The target is a DUF2262 domain-containing protein from Planctomycetaceae.

Target sequence: MNNPTVNKIYLNTPDTLSSHAFGVLTRKLSELEFSDYQLYSLSYNADVSNSSGEKTCISLVWETEHANTRFKASTLDGVLNTAERVYQNIQEFETIDFLERYFVDVEELAARNGFDSEECDEEEIYQGWVLNRAIFFEKFFRLCYFGNHLFSYDLILEIDYSWNLTGIQFDG

Starting minibinder sequence: LYISFYGMPKKIKKVAQAFIELAEEDLGLTYEDLDAMTKDELLELAKEAAEEAGVDPNDPEIQKYLYRIVAMVKLRDEYVGPPR

Predicted structure:
């Protein structure tokens, strides 16, 4: 663990953010430093319970290469408000209709995972993905799902704020 | 292993893919193995991946992205969260 207590970003941002949708989000600062490169990741995180009692981690994230960066309140609020707006659609993120929109090449994905899509009901391919985390950046968000019974790995979707898929990967 | 391609130039995406293949397929390393490596060891692996992708790892325009590949390993909790 790096030593964030002397980092100006840590000193100049609030310990928490408050959200009507997410409750209290708690600050975390992470860093990676080389002699000629620095990366700082500022995040605010909260667990939000779904109707079944399971939790989804909501994260707001900003990156900077400069330890003296000042994140204005309006900058922090910008991503928070965007995340609240996107999260209004949370009930859709685990639905078959939503996942079908973004699983644009089922045959290729199945082949990469040793799985023949013709041997399964298409509905089974899109069912059972459990949203574990939603991560909001300034220009896009990332949805991280735990795998369903057919896939023993996680699914990661990256979607911009115009709802275009910008990335899809399996992790496992 | 997850490495975000968002915002990466096309040749950097090739380096990132080569890094995944080198780590997972050629060397058989898990995320836990990679996380146990130092940042400098991971940077050397990223440079090897750049060479395999036909990219000069000493090009100043490339070096920033090699650092970012290392960050996606060491700061994974910020990018996707811990494995569950």
């Amino acid at each position: 663990m790096n030593n964030p207590t002397v980092n100006k970003i840590y000193l100049n941002t609030p310990d928490t953010l408050s959200s009507h949708a997410f409750g209290v989000l708690t600050r975390k600062l992470s860093e990676l430093e080389f002699s000629d490169y620095q990366l700082y990741s500022l995040s605010y995180n909260a667990d939000v319970s779904n109707s079944s009692g399971e939790k989804t981690c909501i994260s707001l994230v900003w990156e900077t290469e400069h330890a003296n960066t000042r994140f204005k309140a309006s900058t922090l609020d910008g991503v928070l408000n965007t995340a609240e707006r996107v999260y209004q659609n949370i009930q859709e993120f685990e639905t078959i209709d939503f996942l079908e929109r973004y699983f644009v090449d089922v045959e290729e994905l199945a082949a990469r995972n040793g799985f023949d899509s013709e041997e399964c009901d298409e509905e089974e391919i899109y069912q059972g993905w459990v949203l574990n985390r939603a991560i909001f950046f300034e220009k896009f968000f990332r949805l991280c799902y735990f795998g369903n019974h057919l896939f023993s790995y996680d699914l990661i979707l990256e979607i911009d704020y115009s709802w275009n898929l910008t990335g899809i990967q399996f992790d496992g | 292993l997850y490495i975000s391609f968002y915002g990466m130039p096309k040749k950097i995406k090739k380096v990132a893919q080569a890094f995944i293949e080198l780590a997972e397929e050629d060397l058989g390393l898990t995320y836990e193995d990679l996380d146990a490596m130092t940042k400098d060891e991971l940077l050397e692996l990223a440079k090897e991946a750049a060479e395999e992708a036909g990219v000069d790892p000493n090009d100043p325009e490339i070096q920033k992205y090699l650092y970012r590949i290392v960050a996606m390993v060491k700061l994974r909790d910020e990018y996707v969260g811990p494995p569950r």

Binding was never measured, and every structure and outcome described here came from a computer prediction.

## Design 1: position 39

The first swap was K to Y at position 39, in the binder's third helix. K39 lay against the target's L32 and F34 and hydrogen-bonded to the backbone of E33. The binder bearing tyrosine was predicted to underperform the starting sequence, which remained the working design.

Y39 still touched L32 and F34, but the hydrogen bond was gone, and the binder's L43 lost contact with F34. Lysine probably suited this site because its long carbon chain could rest on hydrophobic neighbors while its tip reached a backbone oxygen.

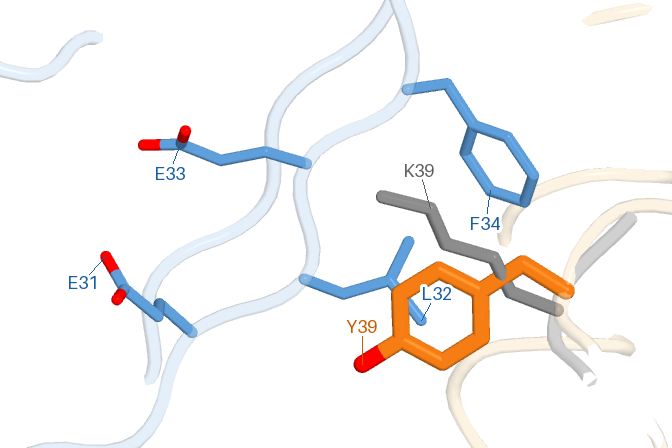
K to Y at position 39, with the old side chain in gray, the new one in orange and target residues E31, L32, E33 and F34 in blue. Only one of the repeated predictions is pictured each time, with dashes for its possible hydrogen bonds; the text counts only contacts that most of the models share.

## Design 2: positions 6 and 64

This design combined Y to R at position 6, in the N-terminal loop, with K to Y at position 64, in the fourth helix. Y6 touched the target's F140 and T166, and K64 formed a salt bridge with its E65. With both swaps, the modelled binder ended up binding about as well as the working design, and neither was kept.

R6 stayed against F140 and hydrogen-bonded to T166, while Y64 touched Y37 and hydrogen-bonded to E65. Each held on to its old partners, which may explain the even result.

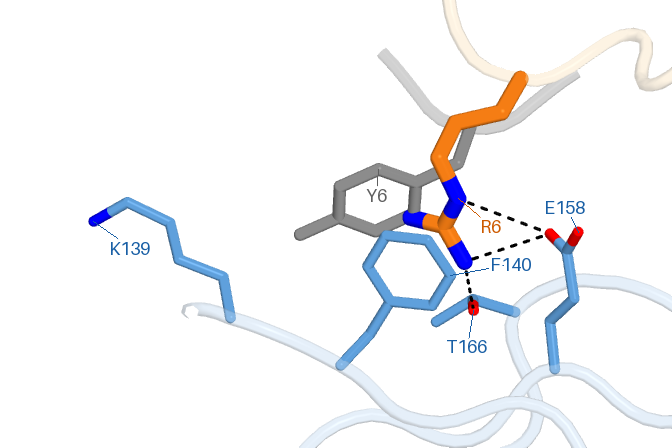
Y to R at position 6, with target residues K139, F140, E158 and T166.

## Design 3: position 5

The binder was changed by F to E at position 5, a loop residue that only grazed the target's Q169. The predicted result was no net effect on binding, and the working design stood.

E5 merely brushed the target's E158. Even a large change in chemistry can pass unnoticed when a side chain has so little contact.

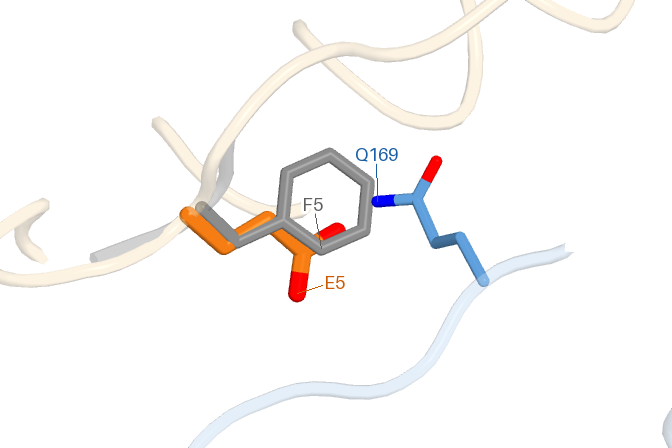
F to E at position 5, with target residue Q169.

## Design 4: position 2

Next came Y to Q at position 2. This loop tyrosine rested against the target's R142, I156, Q169 and D171 and hydrogen-bonded to R142 and E158. In the model, the swap appeared to leave binding much the same, and it was not kept.

Q2 touched I156 and D171 and hydrogen-bonded to the latter. That bond may have offset the lost contacts, and tyrosine's own hydrogen bonds seemed dispensable.

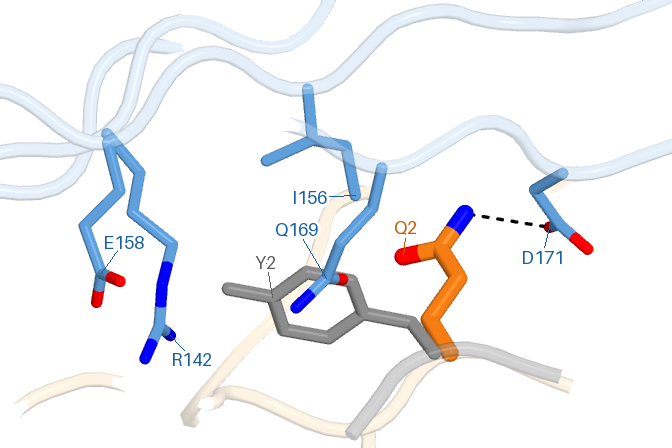
Y to Q at position 2, with target residues R142, I156, E158, Q169 and D171.

## Design 5: positions 68 and 71

The fourth helix received R to V at position 68 and A to I at position 71. R68 formed a salt bridge with the target's E63, and A71 lightly touched its L32 and L39. Following these swaps, the complex was predicted to be far less stable than with the working design, and both were dropped.

The binder could not be placed reliably, so its new contacts were unknown. Valine cannot form a salt bridge, and isoleucine may have crowded a space sized for alanine, but either or both could have been responsible.

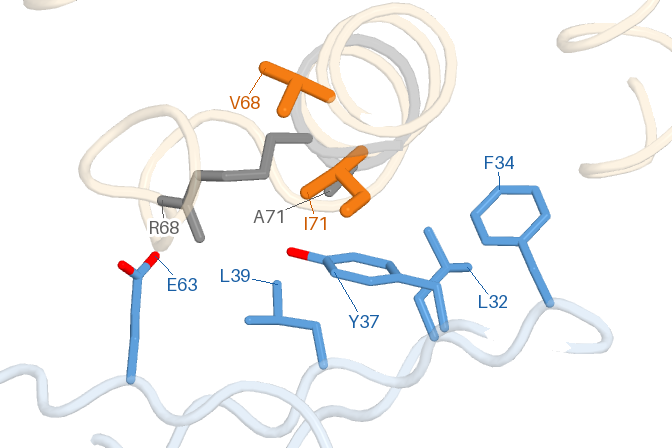
R to V at position 68 and A to I at position 71, with target residues L32, F34, Y37, L39 and E63.

## Design 6: positions 6 and 76

Y to V at position 6 was paired with R to N at position 76. Y6 lay against the target's F140 and T166, while R76, in the fourth helix, formed a salt bridge with its D171. The binder bearing this pair fell short of the working design in predicted binding and was set aside.

V6 only skimmed E158 and T166, N76 had no consistent partner, and the binder's Y2 lost its hydrogen bond to the target's R142. Both replacements probably lacked reach, though their shares of the loss could not be separated.

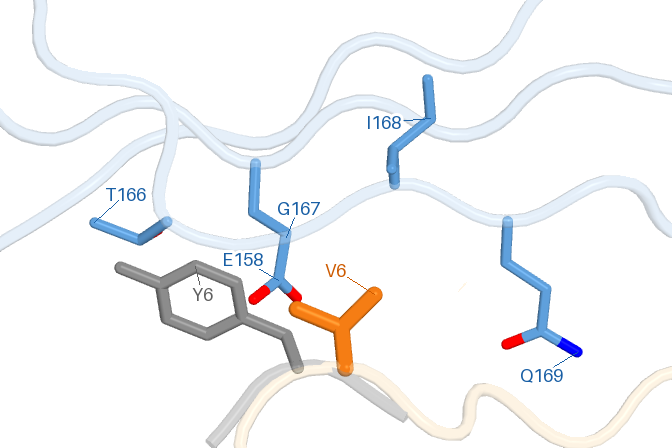
Y to V at position 6, with the old binder laid onto the new pose, near target residues E158, T166, G167, I168 and Q169.

## Design 7: position 40

The swap here was D to R at position 40, in the third helix, where aspartate made only glancing contact with the target's F34. The binder ended up with about the same predicted binding, so the working design did not change.

R40 found no lasting contact with the target. Reversing the charge probably mattered little because neither residue had a charged partner there.

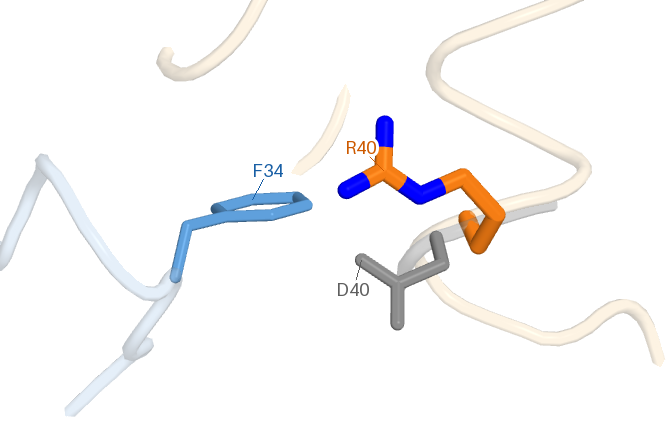
D to R at position 40, with target residue F34.

## Design 8: positions 2 and 68

The binder was changed by Y to N at position 2 and R to M at position 68. Y2 sat against the target's R142, I156, Q169 and D171, with hydrogen bonds to R142 and E158, and R68 paired with its E63. What followed was a predicted impairment of binding relative to the working design, and both swaps were discarded.

N2 touched I156, Q169 and D171 without hydrogen bonds, and M68 just brushed Y37 and E65. Both designs that removed R68 did worse, suggesting that its salt bridge mattered, although each carried a second swap.

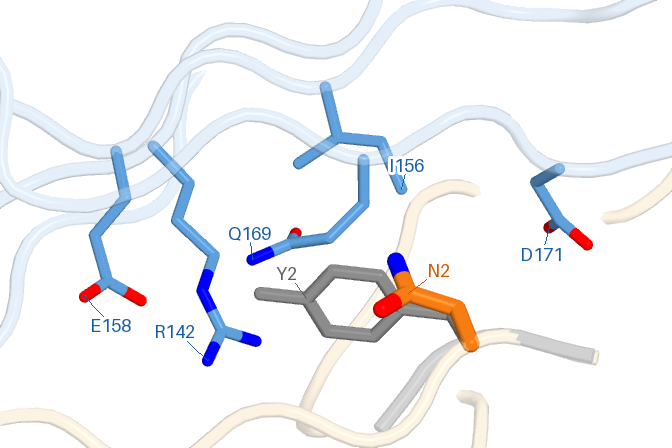
Y to N at position 2, with target residues R142, I156, E158, Q169 and D171.

## Design 9: positions 64 and 70

This design made two swaps in the fourth helix, K to E at position 64 and V to T at position 70. K64 formed a salt bridge with the target's E65, and V70 rested on its L32 and F34. Together they appeared to impair modelled binding, so the working design was retained.

E64 touched Y37 but brought a negative charge close to E65, while the more polar T70 kept F34 and lost L32. Charge repulsion and poorer hydrophobic contact were both plausible causes.

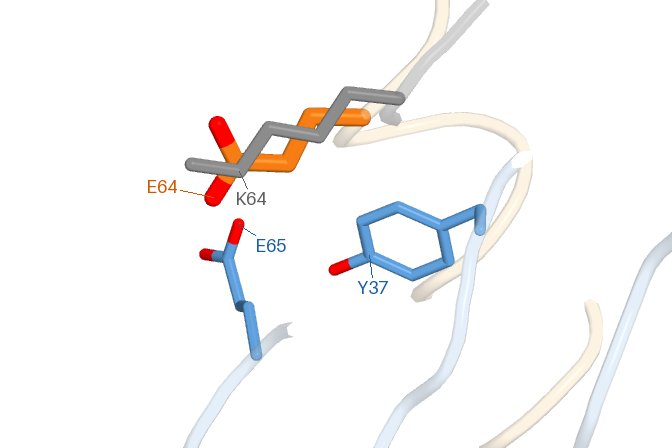
K to E at position 64, with target residues Y37 and E65.

## Design 10: position 2

Y to W at position 2 replaced the ring that hydrogen-bonded to the target's R142 and E158 and lay against R142, I156, Q169 and D171. Following the swap, the complex was predicted to be about as stable as before, and tyrosine stayed in the working design.

W2 lost the hydrogen bonds but preserved the other contacts. The site apparently had room for a larger ring without rewarding it.

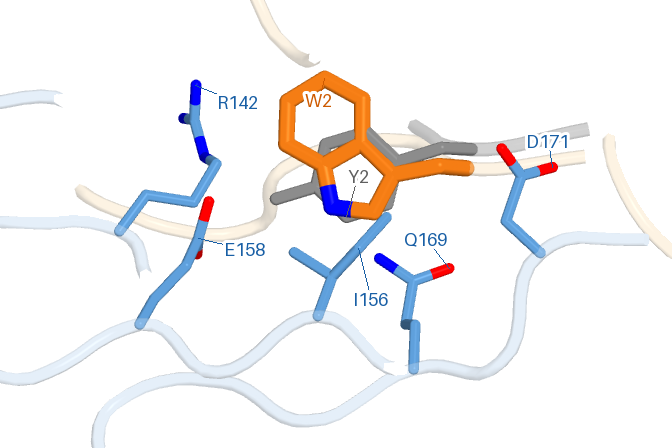
Y to W at position 2, with target residues R142, I156, E158, Q169 and D171.

## Design 11: positions 2 and 64

Y to F at position 2 came with K to R at position 64. Y2 contacted the target's R142, I156, Q169 and D171 and hydrogen-bonded to R142 and E158, while K64 paired with its E65. The binder bearing both swaps was predicted to outperform the working design and took its place.

F2 retained the ring contacts without the hydrogen bonds, and R64 retained the salt bridge. Phenylalanine is easier to bury than tyrosine, and arginine offers a carboxylate more hydrogen-bond donors than lysine does. Still, the contacts showed no clear source for the gain, and neither swap was tried alone.

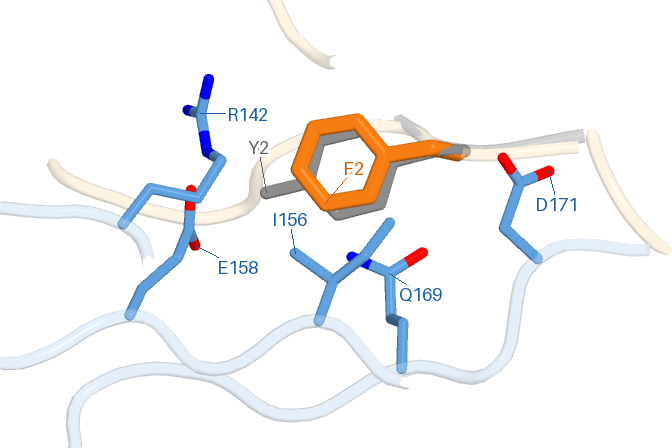
Y to F at position 2, with target residues R142, I156, E158, Q169 and D171.

## Design 12: position 5

The new working design received F to K at position 5, where phenylalanine skimmed the target's E158 and Q169. The modelled binder ended up binding about as well as before, and the swap was not carried forward.

K5 made no persistent contact with the target. With either charge tolerated, this side chain seemed to contribute little.

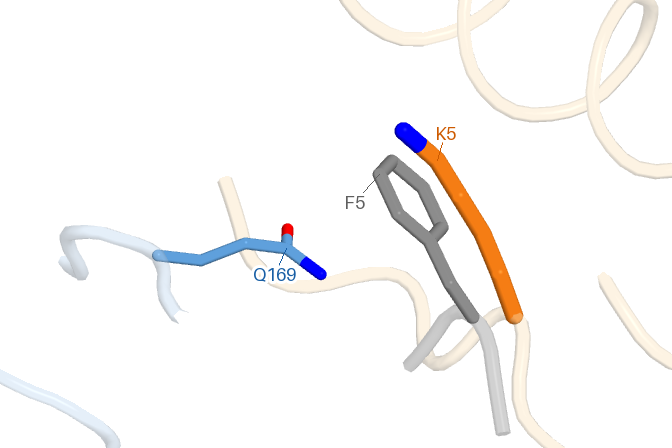
F to K at position 5, with target residue Q169.

## Design 13: positions 2 and 84

The binder was changed by F to L at position 2 and R to L at position 84, its C-terminus. F2 lay against the target's R142, I156, Q169 and D171, while R84 touched its F146 and, in this working design, formed a salt bridge with D154. The predicted consequence was weaker binding, and neither swap was kept.

L2 no longer reached R142, L84 touched F146 and D154 without a salt bridge, and the binder's S4 lost its hydrogen bond to the target's E158. Because glutamine at position 2 had given up R142 harmlessly, that loss alone seemed an incomplete explanation.

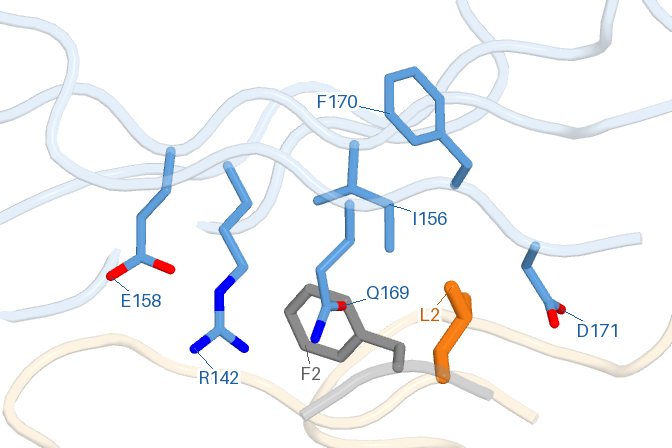
F to L at position 2, with target residues R142, I156, E158, Q169, F170 and D171.

## Design 14: position 39

K to I at position 39 replaced the lysine that rested on the target's L32 and F34 and hydrogen-bonded to the E33 backbone. The swap appeared to weaken predicted binding, and the working design kept its lysine.

Like tyrosine, isoleucine touched L32 and F34 but lost the hydrogen bond, and the binder's L43 again parted from F34. The same losses from two different side chains suggested that hydrophobic contact alone was not enough here.

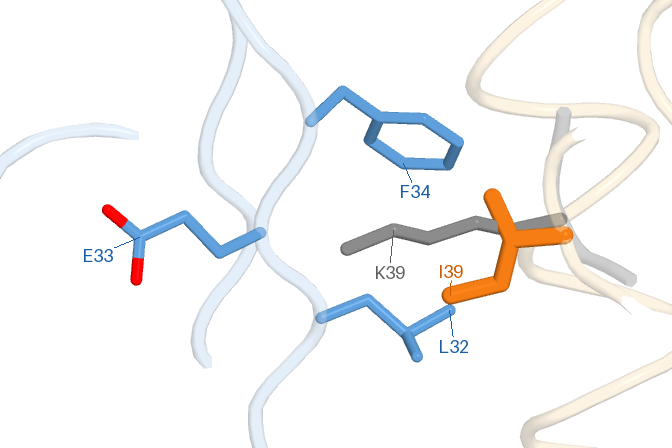
K to I at position 39, with target residues L32, E33 and F34.

## Design 15: position 78

The swap was E to I at position 78, in the fourth helix. E78 lay against the target's K28 and S30, with a salt bridge to K28 and hydrogen bonds to S30 and S43. Following this change, the complex was predicted to be more stable, and it became the working design.

I78 gave up those polar bonds but still touched K28 and S30, reached V61 and hydrogen-bonded to R133 through its own backbone. The binder's Y79 gained contacts with the target's S41 and F137, and the backbone of its V80 bonded to R133, though V80 lost touch with C144. Burying a glutamate means stripping away its water, a cost its bonds may not have repaid. Isoleucine probably fitted more easily and let its neighbors settle against the target.

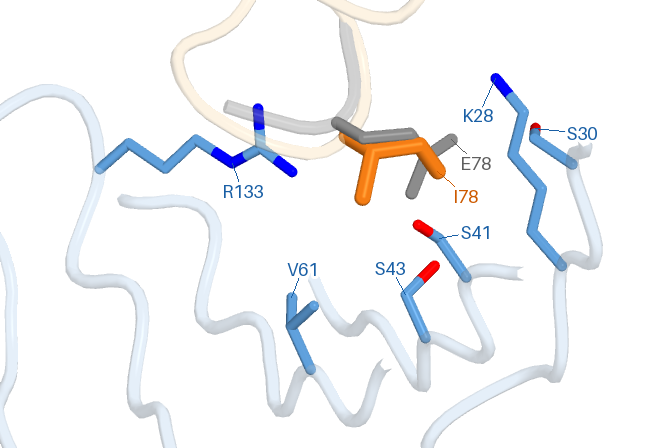
E to I at position 78, with target residues K28, S30, S41, S43, V61 and R133.

## What the predictions favored

The best design carried Y to F at position 2, K to R at position 64 and E to I at position 78. It was predicted to bind far better than the starting sequence, with a confidently modelled interface.

Final sequence: LFISFYGMPKKIKKVAQAFIELAEEDLGLTYEDLDAMTKDELLELAKEAAEEAGVDPNDPEIQRYLYRIVAMVKLRDIYVGPPR

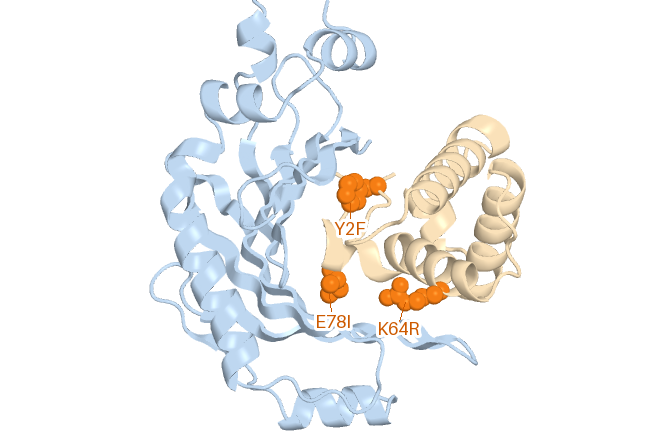
The final complex, with the target in pale blue, the binder in pale orange and the side chains that differ from the start as orange spheres.

The predictions favored isoleucine over glutamate at binder position 78, near the target's V61, and lysine at position 39, where it could both cover L32 and F34 and reach the E33 backbone. The binder's L43, Y67 and V70 completed the cover of that hydrophobic patch. Position 2 accepted aromatic rings or glutamine beside the target's I156 and D171, with phenylalanine in the best design.

Evidence from paired swaps, which was less certain, favored arginines at binder positions 64, 68, 76 and 84, facing the target's E65, E63, D171 and D154 respectively, and a long or aromatic side chain at position 6, against its F140. Binder positions 5 and 40 seemed to matter little.

The predictions argued against tyrosine or isoleucine at position 39 and, more tentatively, against a negative charge at 64, a polar residue at 70, added bulk at 71 or the loss of the arginines' salt bridges.